# Side-chain replacements in a nanobody against L-rhamnose mutarotase

The binder covers a largely helical surface of L-rhamnose mutarotase from a Gemmatimonadota bacterium, where charged side chains surround a hydrophobic patch. All structures and binding outcomes here come from computational prediction rather than measurement.

Target sequence: MQQFGLTLELKDDPEIIAKYKEFHANPWLEPLQGAKDVGVVDMKIFLLGTRMFMYLTAVDDFVPERDFARYMEQNPKAREWDDLMRTFQQKVPEAKEDEWWATMELVFDMQLHI

Starting nanobody (VHH): QVQLQESGGGLVQAGGSLRLSCAASGTLSRVIGMGWYRQAPGKQREWVAGILRSGSTFYADFVKGRFTISRDNAKNTVFLQMNSLKPEDTAVYYCNRIDRDDPDGNEPWGKGTQVTVSS

In silico complex, binder last:
């Protein structure tokens, strides 16, 4: 099982932040199934102010760039959901030119030490 | 580059209606939708409504069913039908295109259109 940490921001607008949370309280189901179909096991998104952290777990042969592209290609609703989410989101300053969600470095894993 | 022309604002009594129009021109290969925003004196600009290329619509909570975003079949014009207007809706209203890959997203802004709701 693989683990990934990613970060992104919401636009700094209270109405946008509220709507983003509302969409995640009752999300579209097709994007969820599409993510599972390409090897996503679990996804948790945390929010503080406008800052988001995603903790993503996936199967051992999951390759983020390849499999998220496959997710989008296979699922018209997944692409529409991603477009919708981007209306609320913005990149963090540290994001690479070709990143939306920026990849974070794993700096500590307690399990490797016990 | 994107050019934006808002129109349809004016003075209206509370409970009244206005229909705002947004003409957008220019070419962005990554446009995913259009949005309406507003800015009252002394406040930050705030999001009001959005419409995706698919036609899906979504609204800020304060709208509470009073406003409807729509698009002309010709695809060059986006509208905001505003009903049951309140004095609190007094603001300059702006439209903008949403670019999928532009993190600064909304620049440049148009001049906007003034909506004034008297009590």
């Amino acid at each position: 099982m693989q683990q990934f940490g990613l970060t992104l921001e919401l636009k700094d607008d209270p109405e946008i932040i509220a709507k983003y949370k509302e969409f995640h309280a009752n999300p579209w189901l097709e994007p969820l199934q599409g993510a599972k179909d390409v090897g996503v096991v679990d996804m948790k998104i945390f929010l503080l102010g406008t800052r988001m952290f995603m903790y993503l777990t996936a199967v051992d042969d999951f390759v983020p760039e390849r499999d998220f592209a496959r997710y989008m290609e296979q699922n018209p609703k997944a692409r529409e959901w991603d477009d919708l989410m981007r209306t609320f989101q913005q990149k963090v300053p540290e994001a690479k030119e070709d990143e939306w969600w920026a990849t974070m470095e794993l700096v500590f894993d307690m399990q490797l030490h016990i | 580059q994107v050019q934006l022309q808002e129109s349809g604002g004016g003075l209206v009594q509370a409970g009244g209606s206005l229909r705002l129009s947004c003409a957008a021109s220019g070419t962005l290969s990554r446009v995913i939708g259009m949005g309406w925003y507003r800015q009252a004196p002394g406040k930050q600009r705030e999001w009001v409504a959005g419409i995706l290329r698919s036609g899906s619509t979504f609204y800020a909570d304060f709208v509470k069913g009073r406003f409807t975003i729509s698009r002309d079949n010709a695809k060059n014009t986006v509208f905001l039908q505003m009903n049951s207007l309140k004095p609190e809706d007094t603001a300059v209203y702006y439209c903008n295109r949403i670019d999928r890959d532009d993190p600064d997203g909304n620049e440049p802004w148009g001049k906007g259109t003034q909506v004034t709701v008297s009590s």

Numbering is sequential along each chain rather than by an antibody scheme. At the start, the binder's framework lies against target residues 13–19, CDR2 covers the hydrophobic patch, and CDR1 and CDR3 approach the helix bearing target Asp82, Asp83 and Arg86. Each candidate carries one replacement and is compared with the best design so far.

## R100Y

Predicted affinity falls sharply with R100Y in CDR3. Binder Arg100 forms salt bridges with target Asp82 and Asp83, lies against Arg79 and Arg86 despite their like charge, and makes a backbone hydrogen bond with Arg86. With tyrosine, no reliable binding position emerges, plausibly because a neutral ring cannot reproduce those salt bridges.

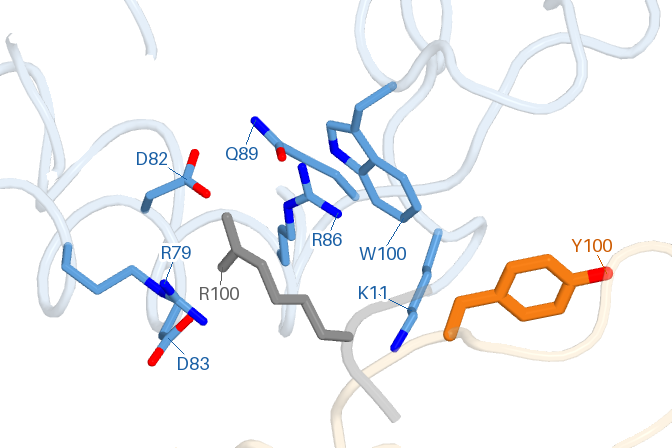
R100Y overlaid on the earlier pose near target Asp82, Asp83 and Arg86, with the old side chain gray, the new one orange and target residues blue. In every panel, a dashed line is a polar contact in that particular model; some don't hold up in repeat predictions, and the text doesn't count them.

## F58I

F58I in CDR2 is predicted to diminish binding greatly. Binder Phe58 rests on target Phe23, Leu84, Thr87 and Phe88. Isoleucine keeps three of these partners but loses Thr87, which suggests that a smaller, branched side chain fills the patch less well than a flat ring.

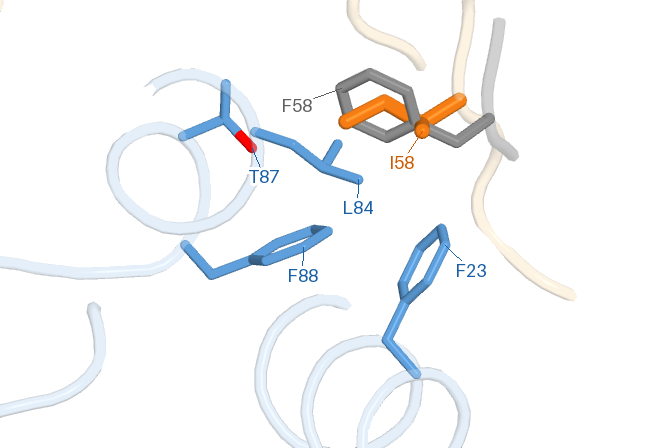
F58I beside target Phe23, Leu84, Thr87 and Phe88.

## I32T

The I32T candidate is far less likely to bind, by the model. Binder Ile32, in CDR1, sits against target Asp83, whereas threonine leaves the complex without a well-defined arrangement. The shorter side chain may provide too little contact, although one lost contact hardly explains so large an effect.

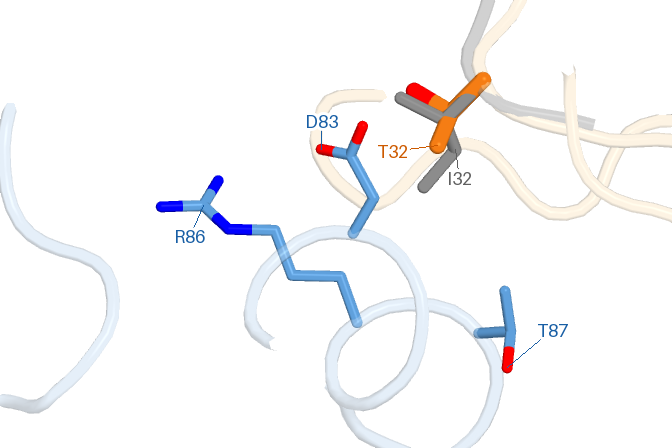
I32T overlaid on the earlier pose near target Asp83, Arg86 and Thr87.

## R30L

Computed binding goes down steeply with R30L, also in CDR1. Binder Arg30 has no persistent partner on the target, yet the leucine candidate cannot be placed with confidence. The contacts do not explain this result.

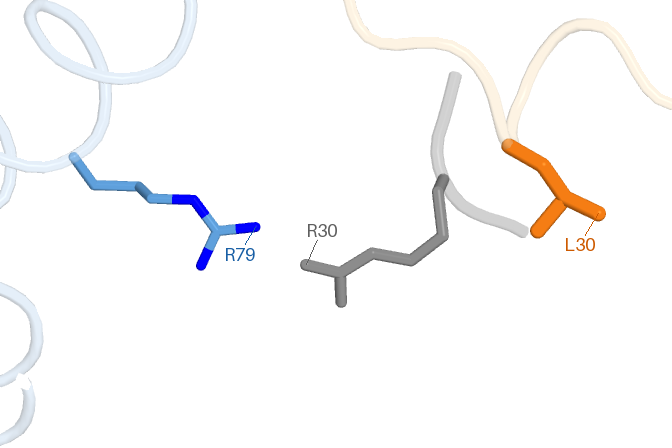
R30L overlaid on the earlier pose near target Arg79.

## R100K

R100K is computed to be strongly unfavorable. Lysine keeps the positive charge that binder Arg100 offers to target Asp82 and Asp83, but the binding position becomes uncertain. Taken with the tyrosine result, this suggests that the starting design depends on arginine's reach and its broad, hydrogen-bonding guanidinium group, beyond charge alone.

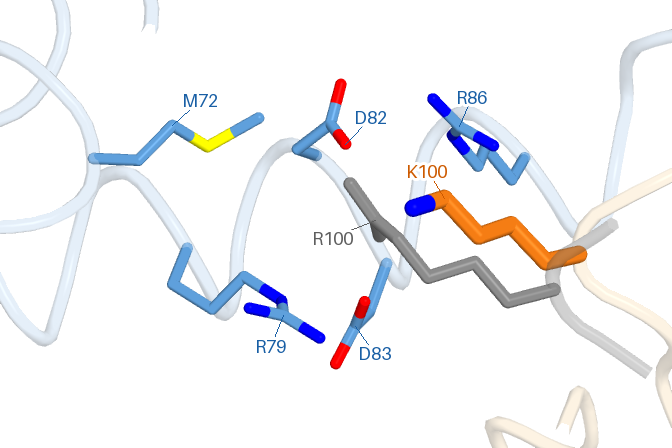
R100K overlaid on the earlier pose near target Arg79, Asp82, Asp83 and Arg86.

## G33A

With G33A in CDR1, predicted affinity drops a long way. Binder Gly33 makes no consistent target contact, and adding a methyl group leaves no dependable model of the complex. Crowding or altered backbone geometry is possible, but the contacts give no answer.

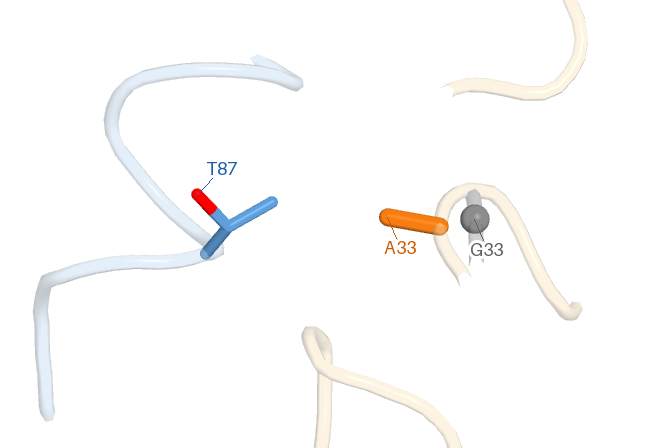
G33A overlaid on the earlier pose near target Thr87.

## I32R

Predicted affinity rises with I32R. Where isoleucine only meets target Asp83, binder Arg32 forms salt bridges with Asp82 and Asp83 and lies along Asp83 and Arg86. Pairing with the two acids apparently outweighs the nearby positive charge of Arg86.

Binder Arg100 meanwhile loses its salt bridge to target Asp82 and its contact with the like-charged Arg79, so CDR1 seems to take over part of its role. This candidate becomes the best design so far, and I32R is carried forward.

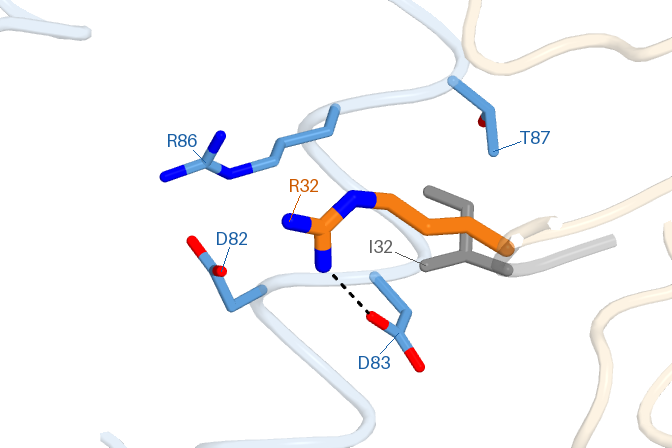
I32R beside target Asp82, Asp83, Arg86 and Thr87.

## S56Y

S56Y in CDR2 is predicted to boost binding. Binder Ser56 hydrogen-bonds to target Glu80; tyrosine gives up that bond and settles against target Phe23 and Trp28. Binder Leu52 also gains contact with target Asp83. Covering two aromatic side chains is probably worth more than the lost polar interaction. The best design so far now carries I32R/S56Y.

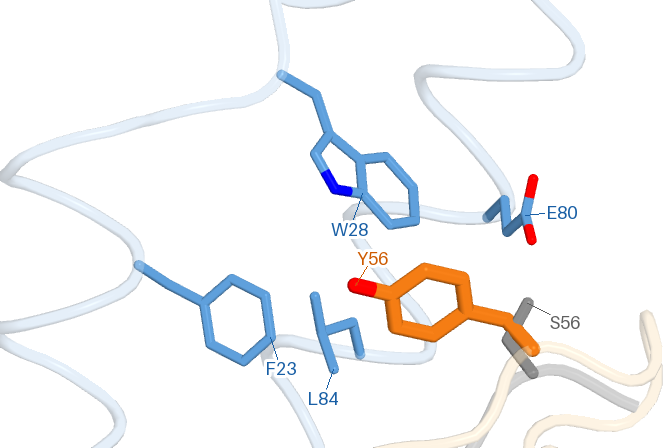
S56Y beside target Phe23, Trp28, Glu80 and Leu84.

## R32M

Computed binding goes down markedly with R32M, and no clear docking position remains. Methionine is long and flexible, but it cannot form the salt bridges that binder Arg32 makes with target Asp82 and Asp83. Length alone appears insufficient here, though the contacts do not show why the original isoleucine supports a defined complex and methionine does not.

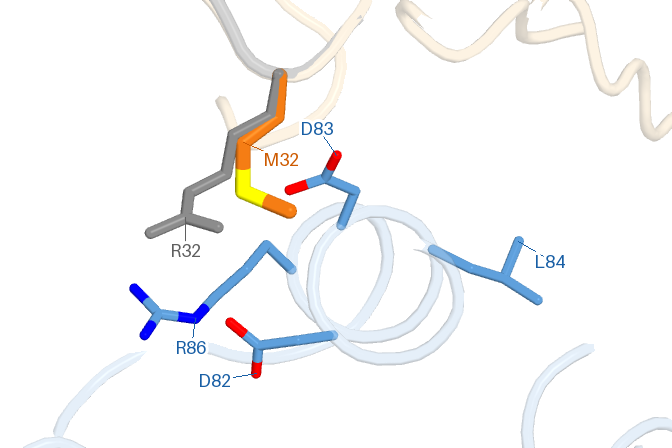
R32M overlaid on the earlier pose near target Asp82, Asp83, Leu84 and Arg86.

## F58Q

By the model, F58Q makes the nanobody much less likely to bind. Of the hydrophobic patch covered by binder Phe58, glutamine retains only target Leu84, losing Phe23, Thr87 and Phe88. A polar amide is presumably a poor match for this surface.

The change also reaches the framework. Binder Trp47 loses contact with target Glu15 and Lys19, while binder Glu46 moves away from the like-charged Glu15 and Asp61 gains a backbone hydrogen bond with it.

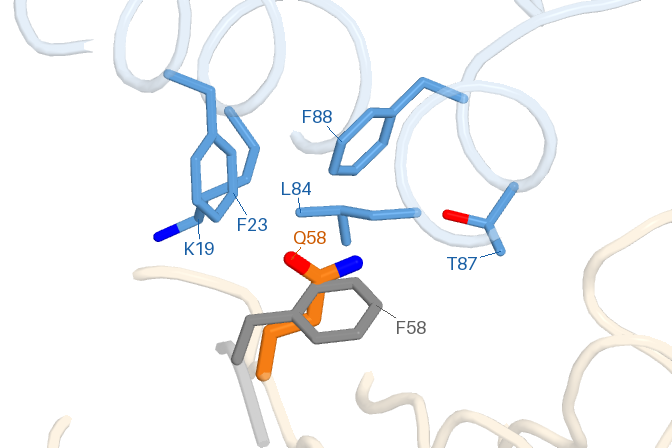
F58Q beside target Lys19, Phe23, Leu84, Thr87 and Phe88.

## R53Y

R53Y in CDR2 brings a large fall in predicted affinity. In the best design so far, binder Arg53 forms a salt bridge with target Asp83, whereas tyrosine finds no lasting partner. Binder Arg32 also loses its bridge to Asp82, and Leu52 its contact with Asp83. Arg53 may therefore help seat both loops against the acidic pair.

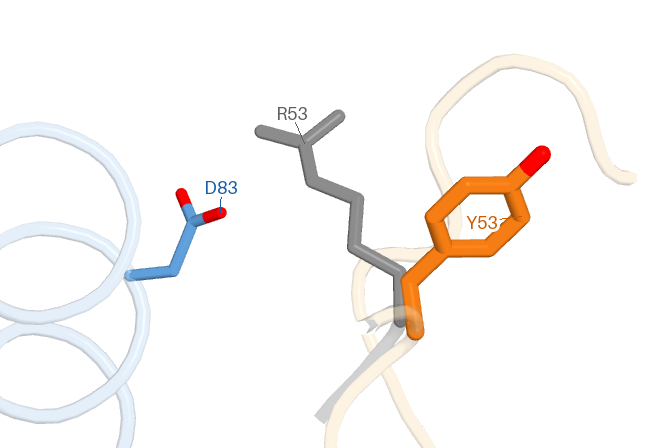
R53Y near target Asp83.

## Y56F

Computed binding is essentially unchanged by Y56F. Like tyrosine, binder Phe56 contacts target Phe23 and Trp28, and it also reaches Leu84. The ring thus seems to supply the benefit, with little contribution from the hydroxyl. Tyr56 stays in the best design so far.

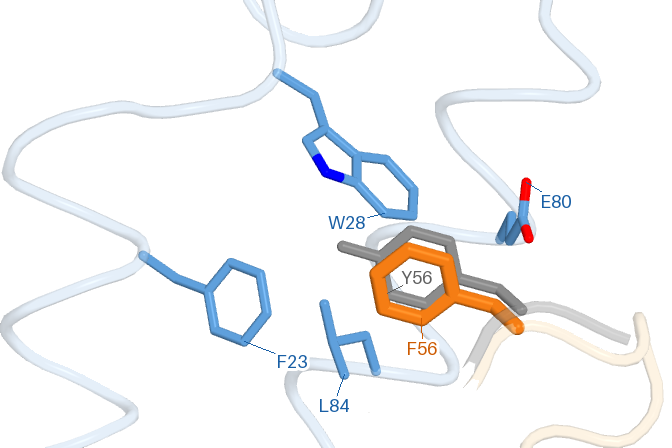
Y56F beside target Phe23, Trp28, Glu80 and Leu84.

## F58L

F58L is computed to be highly unfavorable. Leucine at binder position 58 keeps target Leu84 and Phe88 but loses Phe23 and Thr87, and a new backbone hydrogen bond between binder Asp61 and target Glu15 does not compensate. Isoleucine, glutamine and leucine all lose Thr87 and cover less of the patch, suggesting that the ring's breadth matters as well as its hydrophobicity.

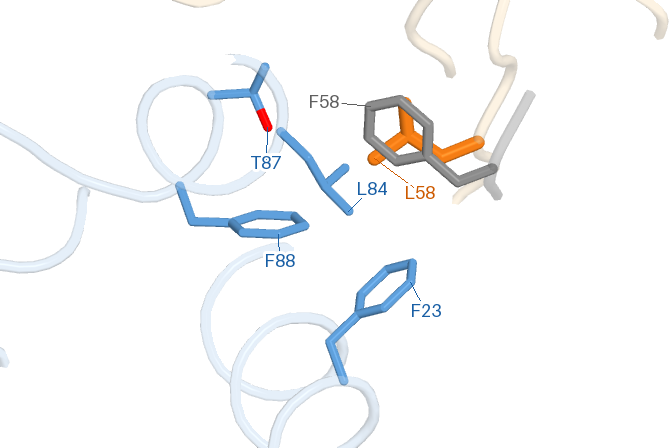
F58L beside target Phe23, Leu84, Thr87 and Phe88.

## D102H

Predicted affinity falls with D102H in CDR3. Binder Asp102 only grazes target Gln90. Histidine rests against target Lys91, and binder Asp101 gains a backbone-to-backbone hydrogen bond with that lysine. However, binder Arg32 loses its salt bridge to target Asp82, which may cost more than the new loop contacts provide.

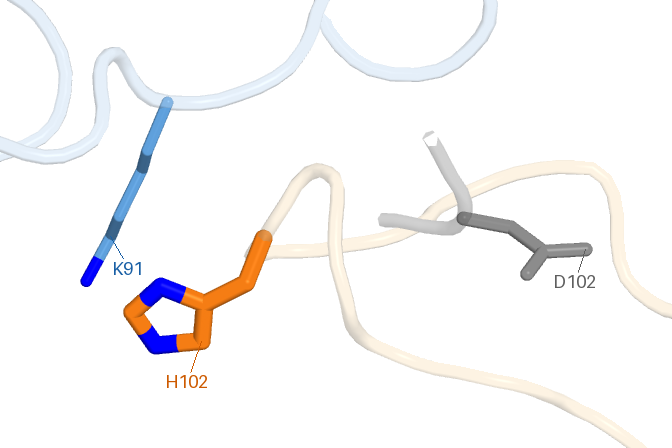
D102H near target Lys91, with the earlier binder overlaid on the new pose.

## D101W

D101W is predicted to diminish binding. In the best design so far, binder Asp101 lies against target Lys91 and hydrogen-bonds to its backbone. Tryptophan contacts target Gln90, Lys91 and Trp100 but gives up that bond. The added bulk apparently does not make up for a small acidic group suited to this polar, lysine-bearing loop.

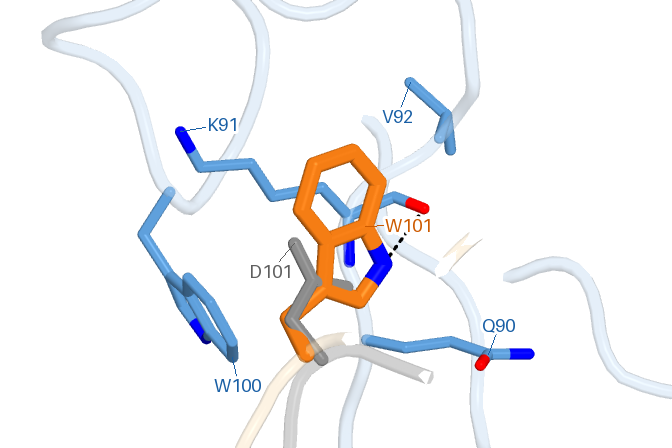
D101W beside target Gln90, Lys91, Val92 and Trp100.

## R32E

The R32E candidate is far less likely to bind, by the model, and its placement on the target is unresolved. Glutamate removes the salt bridges of binder Arg32 and would bring a negative charge toward target Asp82 and Asp83. Repulsion is plausible, but neutral methionine also fares badly, so losing arginine's interactions may be enough.

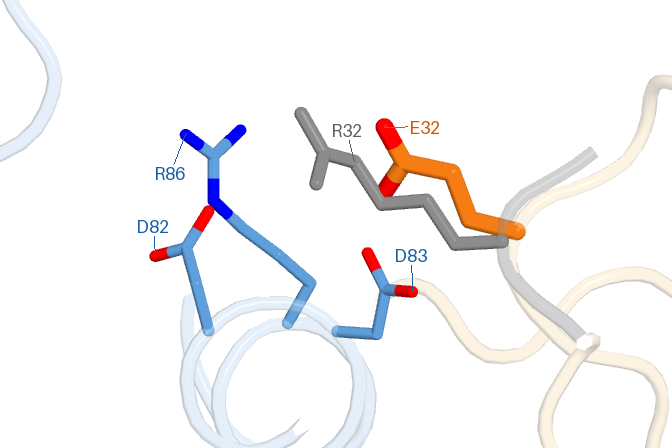
R32E overlaid on the earlier pose near target Asp82, Asp83 and Arg86.

## The final design

The best design overall carries I32R/S56Y. Its predicted affinity is far higher than that of the starting nanobody, and its interface is modelled with confidence.

Final sequence: QVQLQESGGGLVQAGGSLRLSCAASGTLSRVRGMGWYRQAPGKQREWVAGILRSGYTFYADFVKGRFTISRDNAKNTVFLQMNSLKPEDTAVYYCNRIDRDDPDGNEPWGKGTQVTVSS

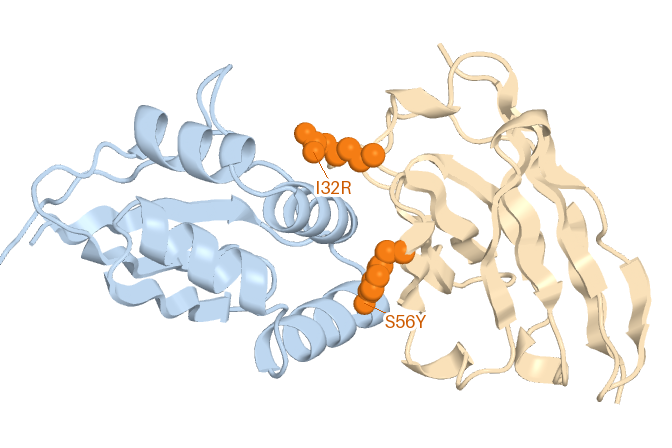
The whole final complex, with the target pale blue, the binder pale orange and the I32R/S56Y side chains as orange spheres.

## What this target wants from a binder

The predictions favor positive charge facing target Asp82 and Asp83. Arginine at binder position 32 bridges both acids, and Arg53 adds a second bridge to Asp83. Threonine, methionine or glutamate at 32, and tyrosine at 53, are computed to be strongly unfavorable.

They also favor aromatic rings over the hydrophobic patch. Binder position 58 does best with phenylalanine, spanning target Phe23, Leu84, Thr87 and Phe88, and smaller aliphatic or polar replacements are best avoided. Position 56 accepts tyrosine or phenylalanine against target Phe23 and Trp28. Nearby, framework Trp47 contacts target Glu15, Ile16, Lys19 and Phe88, and Asp61 pairs with Lys19, although neither binder position is varied here.

In CDR3, the predictions favor keeping Asp101 and Asp102, since the larger side chains tried add contacts yet lower computed binding. Arg100 is preferred to lysine or tyrosine in the starting design, though in the final one it has shifted toward target Lys11. Finally, a lack of direct contact does not make a position free to change: the modelled complex tolerates neither leucine in place of binder Arg30 nor alanine in place of Gly33.